# Reading the interface of a minibinder against a sugar phosphate isomerase/epimerase

The target is a sugar phosphate isomerase/epimerase from Eubacteriales: MATIYLCSTLLWNGSLEEIFDMACQSGLDGIELWAQHFFHRKFDAGEFEKLAALYPLKSCVHSQSWDLNLASMNEGIRKQSVIEVEKSIDLAYRLGLDEVTVHPGRCTIPGTGAPYEAYLRQSFQEILEYAKKRQIDVSLEIMEKIPKEFVTTMDAMKRVCGDLFDQFVYTLDVAHCDSEEEVLTTLQDYRPHISKLHISNRKGPKFHTPLNEGDYDMEKLLPRLARYDLPMVIEGLDSSRDFSTAKQNIQFIQHIFNGGNQDEKEIRSNFNRRTGCICSGRMSEQFC

The starting design is a minibinder of 63 residues: GAAQLLRDFQPVFEEQKATGGDKSAFYREYKKAHRAFIDADDATEDDQNEMRDFRRAVSRYLR

Predicted starting complex, target first:
Amino acid sequence: MATIYLCSTLLWNGSLEEIFDMACQSGLDGIELWAQHFFHRKFDAGEFEKLAALYPLKSCVHSQSWDLNLASMNEGIRKQSVIEVEKSIDLAYRLGLDEVTVHPGRCTIPGTGAPYEAYLRQSFQEILEYAKKRQIDVSLEIMEKIPKEFVTTMDAMKRVCGDLFDQFVYTLDVAHCDSEEEVLTTLQDYRPHISKLHISNRKGPKFHTPLNEGDYDMEKLLPRLARYDLPMVIEGLDSSRDFSTAKQNIQFIQHIFNGGNQDEKEIRSNFNRRTGCICSGRMSEQFC
Amino acid sequence: GAAQLLRDFQPVFEEQKATGGDKSAFYREYKKAHRAFIDADDATEDDQNEMRDFRRAVSRYLR
Repeated sequence: MATIYLCSTLLWNGSLEEIFDMACQSGLDGIELWAQHFFHRKFDAGEFEKLAALYPLKSCVHSQSWDLNLASMNEGIRKQSVIEVEKSIDLAYRLGLDEVTVHPGRCTIPGTGAPYEAYLRQSFQEILEYAKKRQIDVSLEIMEKIPKEFVTTMDAMKRVCGDLFDQFVYTLDVAHCDSEEEVLTTLQDYRPHISKLHISNRKGPKFHTPLNEGDYDMEKLLPRLARYDLPMVIEGLDSSRDFSTAKQNIQFIQHIFNGGNQDEKEIRSNFNRRTGCICSGRMSEQFC
Repeated sequence: GAAQLLRDFQPVFEEQKATGGDKSAFYREYKKAHRAFIDADDATEDDQNEMRDFRRAVSRYLR
């Protein structure tokens, strides 16, 4: 049985209600709410709480990451980056959520990455202590393999974290791997540490393409990933008003898990039971 | 204290699993227990680790 979350940035121009409604109407299980999105759009925490009471969806927070660098050699930038992640943890606490996805940092000068590992580890210690006092898990994400990124595998992450490794959980982003084999091998080796997956496709050097557009055979890969019993977050950014990328990804997910005959029927039925809404799948028609 | 609050809530979770009761009502009580644990402000390192493991078990159940 697949557990599917929708990231909020696929509805960048949507309201909180539109985000909840799309996830619920589509039979999804949860939302990854981007703190950057929440703060930029000035969403209301009280409104979130009311919607969460109406829609039995689970949520987690993705920390602010744009224009930040937890590995910065500029101490002012590094400290502010920590503060912005801490604000994202505060948001999760305010909303009653207990997991926050965090991007590591990047190097500015390509090289060994050794000085940047020390800066990053310091930021990790500060973030971990802040989150631990609030009983919120920090899920560190494995990043794409580009020259600026140096935390691009679980082995690299384990090296950076050192003694802190078992205190975090981790997010494996499928599009950040070089192959489907790397995704599956990483899951086999590190499953107990992984809290969720980010799912999107990739095409050549372009990351985060729609699930049905890219080099990965998602019709075969997604059912295999579903067997690991992890939330799979549909990731992307769509700044349109028609939310076409969200709809495209959701239709593909429904095709994979609903179009497989018995598996589709079972997944669809479970979505309906999990939403448990008195208004059923027509809640948006009944004044959401 | 924090340790006692956790010990008091653990049977609530076991009852929830055994009866299959209203998950939304359980989640609301769980959020209150979460805040009370933090507000007690006396958790030891072992208490923090035990609460973390408990939260992860609740998360798997609610998944």

The site on the target is a patch of loops and neighbouring helices. One loop presents Gln135, with acidic Asp98 and Asp137 nearby and Tyr93, Lys132 and Arg134 on adjoining helices. The site also takes in the stretch from Ala52 to Lys58. The binder meets this surface with its second and third helices.

Every structure and every change in binding described here is a computed prediction, unconfirmed by measurement. Each variant makes one replacement in the parent sequence, meaning the best design up to that point, and is compared with it.

## 1. L62W

Problem: Is predicted binding up, down or flat after L62W?

Solution: Down. Binder Leu62, at the end of helix 3, rests against target Lys58 and hydrogen-bonds to it through the binder's backbone. With tryptophan here, no reliable bound arrangement emerges, so the new contacts are unknown. The indole ring may be too bulky for the space leucine occupies. The parent sequence keeps Leu62.

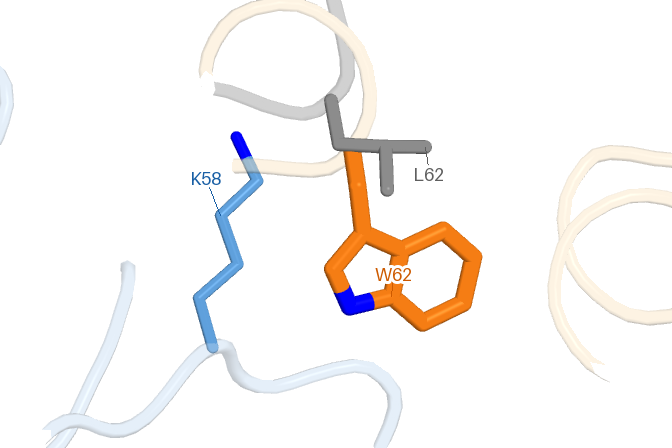
L62W is laid onto the parent sequence's pose beside target Lys58, with the old side chain in gray, the new one in orange and the target in blue. Each close-up shows one of several predicted models, with close polar atoms joined by dashes; the text counts only contacts that most of the models share.

## 2. S24F

Problem: True or false: S24F is predicted to cost the binder some of its binding.

Solution: False; it brings a large predicted gain. Binder Ser24, in helix 2, has no lasting contact with the target, whereas Phe24 lies against target Ala53, Leu54, Tyr55 and Pro56. The ring probably helps by shielding this largely nonpolar patch from water. Elsewhere, binder Tyr27 now leans on target Lys58, and binder Asp39 hydrogen-bonds to target Tyr93. S24F joins the parent sequence.

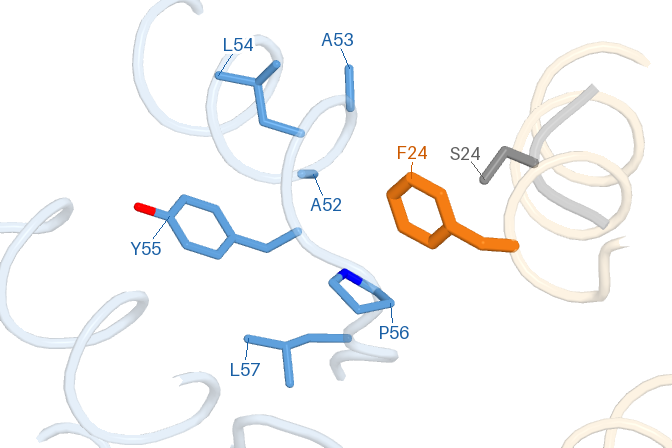
S24F is shown with the target stretch from Ala52 to Leu57.

## 3. F37G

Problem: What is the net effect on predicted binding when the parent sequence takes F37G?

Solution: A large net loss is predicted. Binder Phe37, in helix 2, sits against target Gln135, and glycine has no side chain to do the same. Hydrogen bonds also disappear from binder Tyr30, His34 and Gln48 to target Asp98, the Arg134 backbone and Gln135, respectively. Removing the ring probably unsettles these neighbours, and glycine may loosen the helix. New contacts, including a hydrogen bond from binder Asn49 to target Lys132, do not compensate. Phe37 stays.

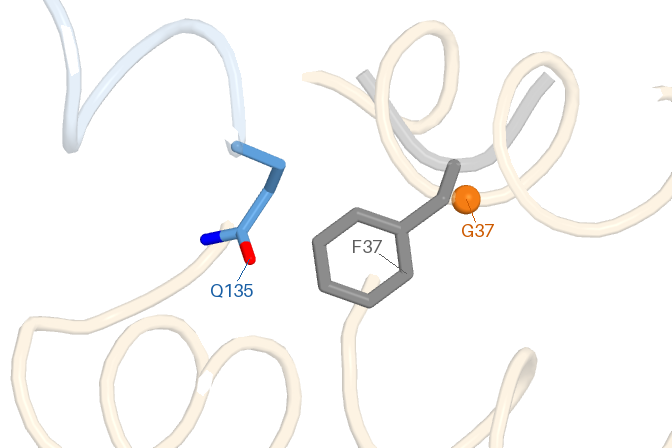
F37G is shown beside target Gln135.

## 4. H34K

Problem: After H34K, does computed binding go up, go down or stay flat?

Solution: About flat. Binder His34, in helix 2, hydrogen-bonds to the target backbone at Arg134 and Gln135. Lys34 bonds to the backbone at Leu97 and Gln135, rests on Gln135 and forms a salt bridge with target Asp98. However, binder Arg55 loses its own bridge to Asp98, and binder Arg35 and Asp39 give up hydrogen bonds. The gains and losses appear to cancel, and the parent sequence keeps His34.

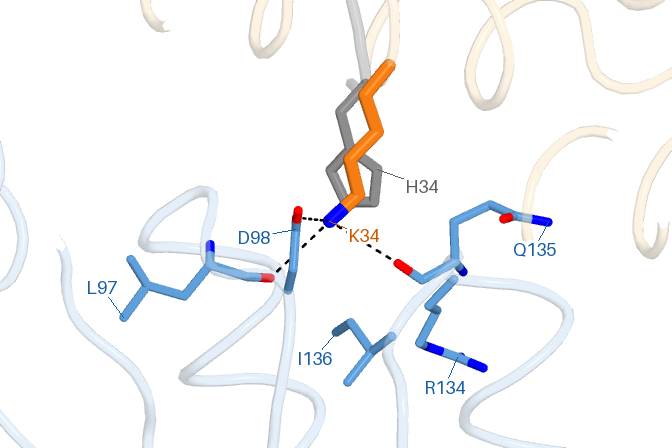
H34K is shown among target Leu97, Asp98, Arg134, Gln135 and Ile136.

## 5. R55K

Problem: True or false: R55K would weaken predicted binding.

Solution: True, and by a wide margin. Binder Arg55, in helix 3, forms salt bridges with target Asp98 and Asp137 and hydrogen-bonds to both the backbone and side chain of target Gln135. Lysine keeps the Asp137 bridge but merely rests against Asp98 and Gln135. Positive charge alone seems insufficient, probably because arginine's broad guanidinium group can serve more partners at once than lysine's amine. Arg55 stays.

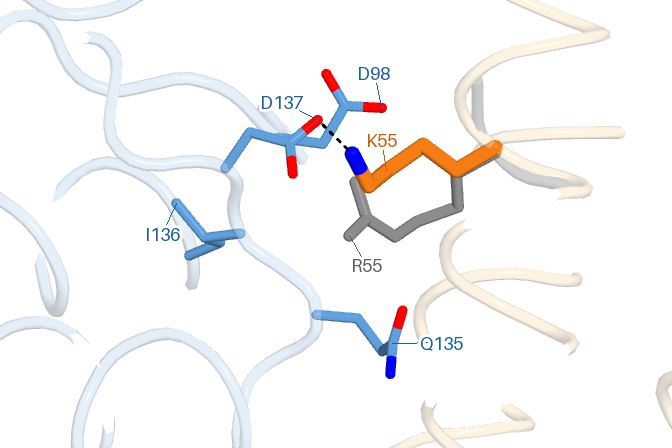
R55K is shown with target Asp98, Gln135, Ile136 and Asp137.

## 6. K31D

Problem: What net effect does K31D have on modelled binding?

Solution: A large net loss is predicted. Binder Lys31, in helix 2, lies against target Gly96, and the aspartate variant cannot be placed on the target with confidence. Aspartate may be too short to keep that contact, and its negative charge may be unwelcome in the region of target Asp98. The parent sequence retains Lys31.

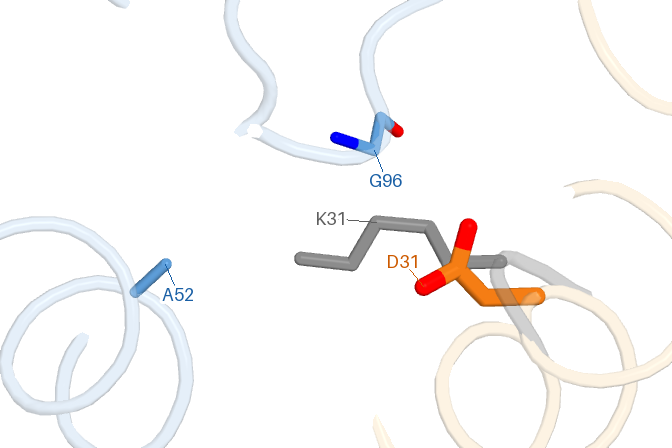
K31D is overlaid on the parent sequence's pose, with target Ala52 and Gly96.

## 7. R56K

Problem: Up, down or flat: where is binding expected to go after R56K?

Solution: Down. Binder Arg56, in helix 3, forms a salt bridge with target Asp137, while Lys56 only grazes target Asp137 and Val169. The charge is unchanged, so lysine's shorter reach is a likely reason for the missing bridge. Arg56 stays.

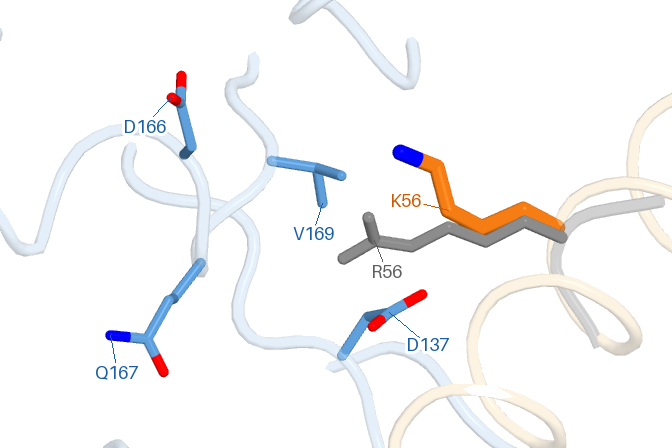
R56K is shown with target Asp137, Asp166, Gln167 and Val169.

## 8. R55W

Problem: True or false: the binder is expected to give up some binding with R55W.

Solution: True; the predicted loss is large. The variant has no dependable bound structure to inspect. Tryptophan is uncharged, so it cannot replace binder Arg55's salt bridges to target Asp98 and Asp137, and its rigid ring probably fits this polar spot poorly. The parent sequence is unchanged.

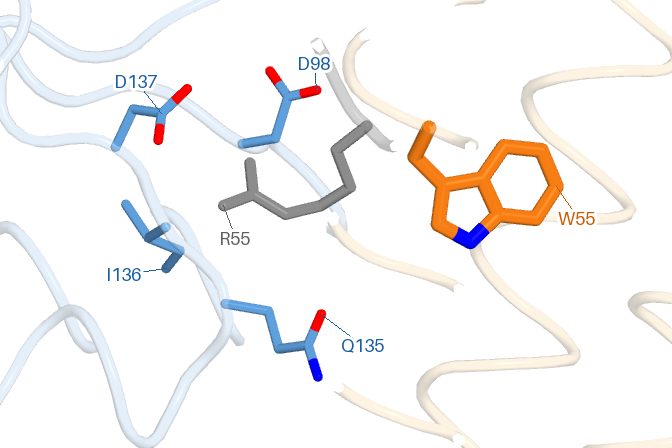
R55W is shown among target Asp98, Gln135, Ile136 and Asp137.

## 9. Y27I

Problem: What is the net effect on computed binding when the parent sequence becomes the Y27I variant?

Solution: A large net loss is predicted. Binder Tyr27, in helix 2, leans on target Lys58, but with isoleucine the binder's placement becomes uncertain. A flat aromatic ring can lie along a lysine side chain, and the shorter, branched isoleucine may lack the reach and shape to do so. Tyr27 is kept.

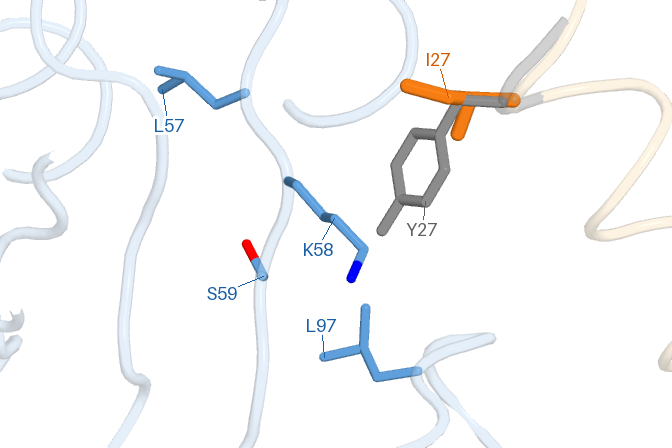
Y27I is laid onto the parent sequence's pose near target Leu57, Lys58, Ser59 and Leu97.

## 10. R55L

Problem: Is modelled binding up, down or flat with R55L?

Solution: Down sharply. No convincing complex emerges. Leucine suits a helix and is much smaller than tryptophan, which suggests that bulk is not the only difficulty at binder position 55. Its hydrocarbon side chain offers neither arginine's charge to the target aspartates nor its hydrogen bonds to target Gln135. Arg55 remains.

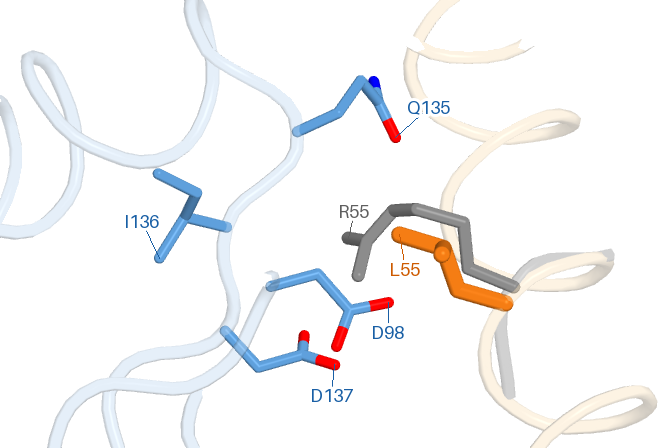
R55L is overlaid on the parent sequence's pose, with target Asp98, Gln135, Ile136 and Asp137.

## 11. R55S

Problem: True or false: R55S would lower computed binding.

Solution: True, and steeply. Here too the bound position is unresolved. Serine is polar, but it is neutral and probably too short to reach binder Arg55's partners. Together with lysine, tryptophan and leucine, it suggests that this position needs length, charge and hydrogen bonding in combination. The parent sequence keeps its arginine.

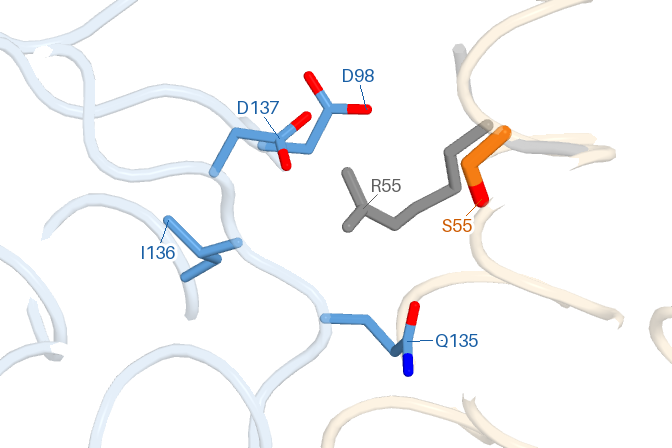
R55S is laid onto the parent sequence's pose beside target Asp98, Gln135, Ile136 and Asp137.

## 12. F24L

Problem: What net change in binding is expected from F24L?

Solution: A large net loss is predicted. Binder Phe24 covers target Ala53 through Pro56, whereas Leu24 touches only Pro56. Elsewhere, binder Arg35 loses a hydrogen bond to the target Arg94 backbone, and binder Arg52 comes near the like charge of target Lys132. With serine and leucine both well behind phenylalanine, this patch seems to reward a broad ring more than nonpolar character alone. Phe24 stays.

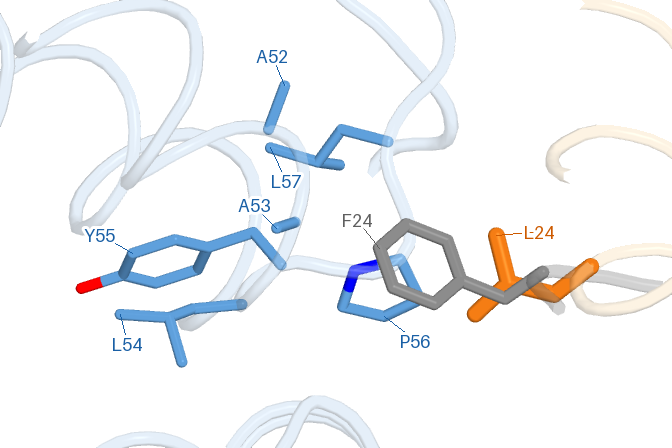
F24L is shown against target residues Ala52 through Leu57.

## 13. R28K

Problem: Does R28K send predicted binding up or down, or leave it flat?

Solution: Up. Binder Arg28, in helix 2, simply rests on target Ala53, while Lys28 hydrogen-bonds to that residue's backbone. Binder Phe24 and Tyr27 also gain contact with target Phe271, as does binder His34 with target Gln135. Lysine's amine may be better placed for the backbone carbonyl, letting the helix settle. The same replacement lowers predicted binding at binder positions 55 and 56, so its value depends on the surroundings. R28K joins the parent sequence.

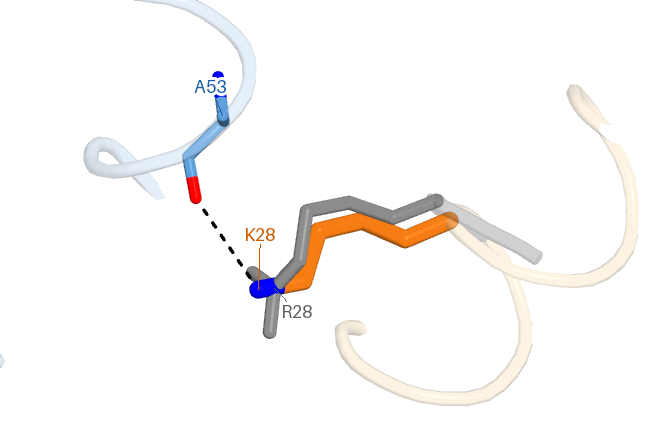
R28K is shown beside target Ala53.

## 14. I38V

Problem: True or false: I38V is expected to cost the binder some of its hold on the target.

Solution: False; predicted binding improves. Binder Val38, in helix 2, touches target Tyr93, Arg134 and Gln135, just as Ile38 does. The only other change is that binder Arg63 loses contact with target Leu230, so the contacts do not explain the gain. The smaller side chain may simply fit more comfortably. I38V is carried forward.

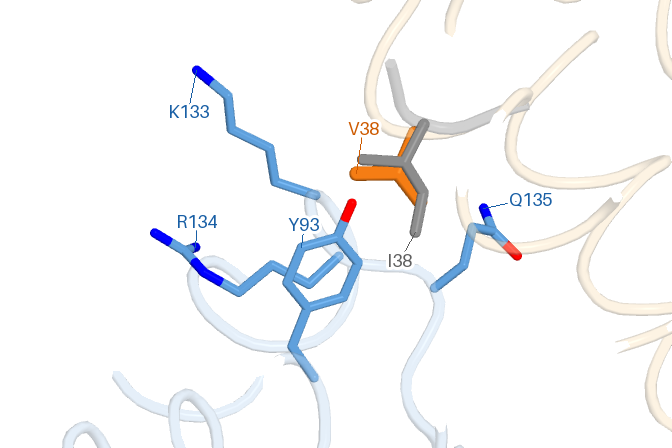
I38V is shown with target Tyr93, Lys133, Arg134 and Gln135.

## The resulting design

The best design of the series combines S24F, R28K and I38V: GAAQLLRDFQPVFEEQKATGGDKFAFYKEYKKAHRAFVDADDATEDDQNEMRDFRRAVSRYLR

Its predicted binding is far better than that of the starting design, and its interface is modelled with confidence.

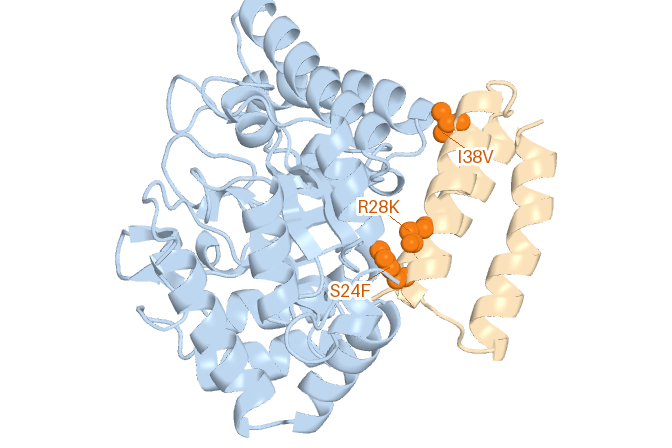
The whole final complex is shown with the target in pale blue, the binder in pale orange and the side chains of S24F, R28K and I38V as orange spheres.

## What this target wants from a binder

The predictions favor a binder that surrounds target Gln135. Binder His34, Gln48, Arg55 and the Arg52 backbone supply hydrogen bonds, while Phe37, Val38 and Met51 supply nonpolar surface. Arginine is preferred at binder positions 55 and 56, both of which pair with target Asp137 in the final design. Valine is favored over isoleucine at 38, and histidine and lysine do about equally well at 34.

Along target Ala53 to Lys58, the predictions favor aromatic rings at binder positions 24 and 27, lysine at 28 to reach the target backbone, and leucine over tryptophan at 62. Binder Lys31 is worth keeping beside target Gly96.

The predictions argue against shrinking the binder's aromatic side chains at 24, 27 or 37, placing aspartate at 31, or adding a bulky ring at 62. They also warn against giving up arginine at 55 or 56, even for a lysine of the same charge.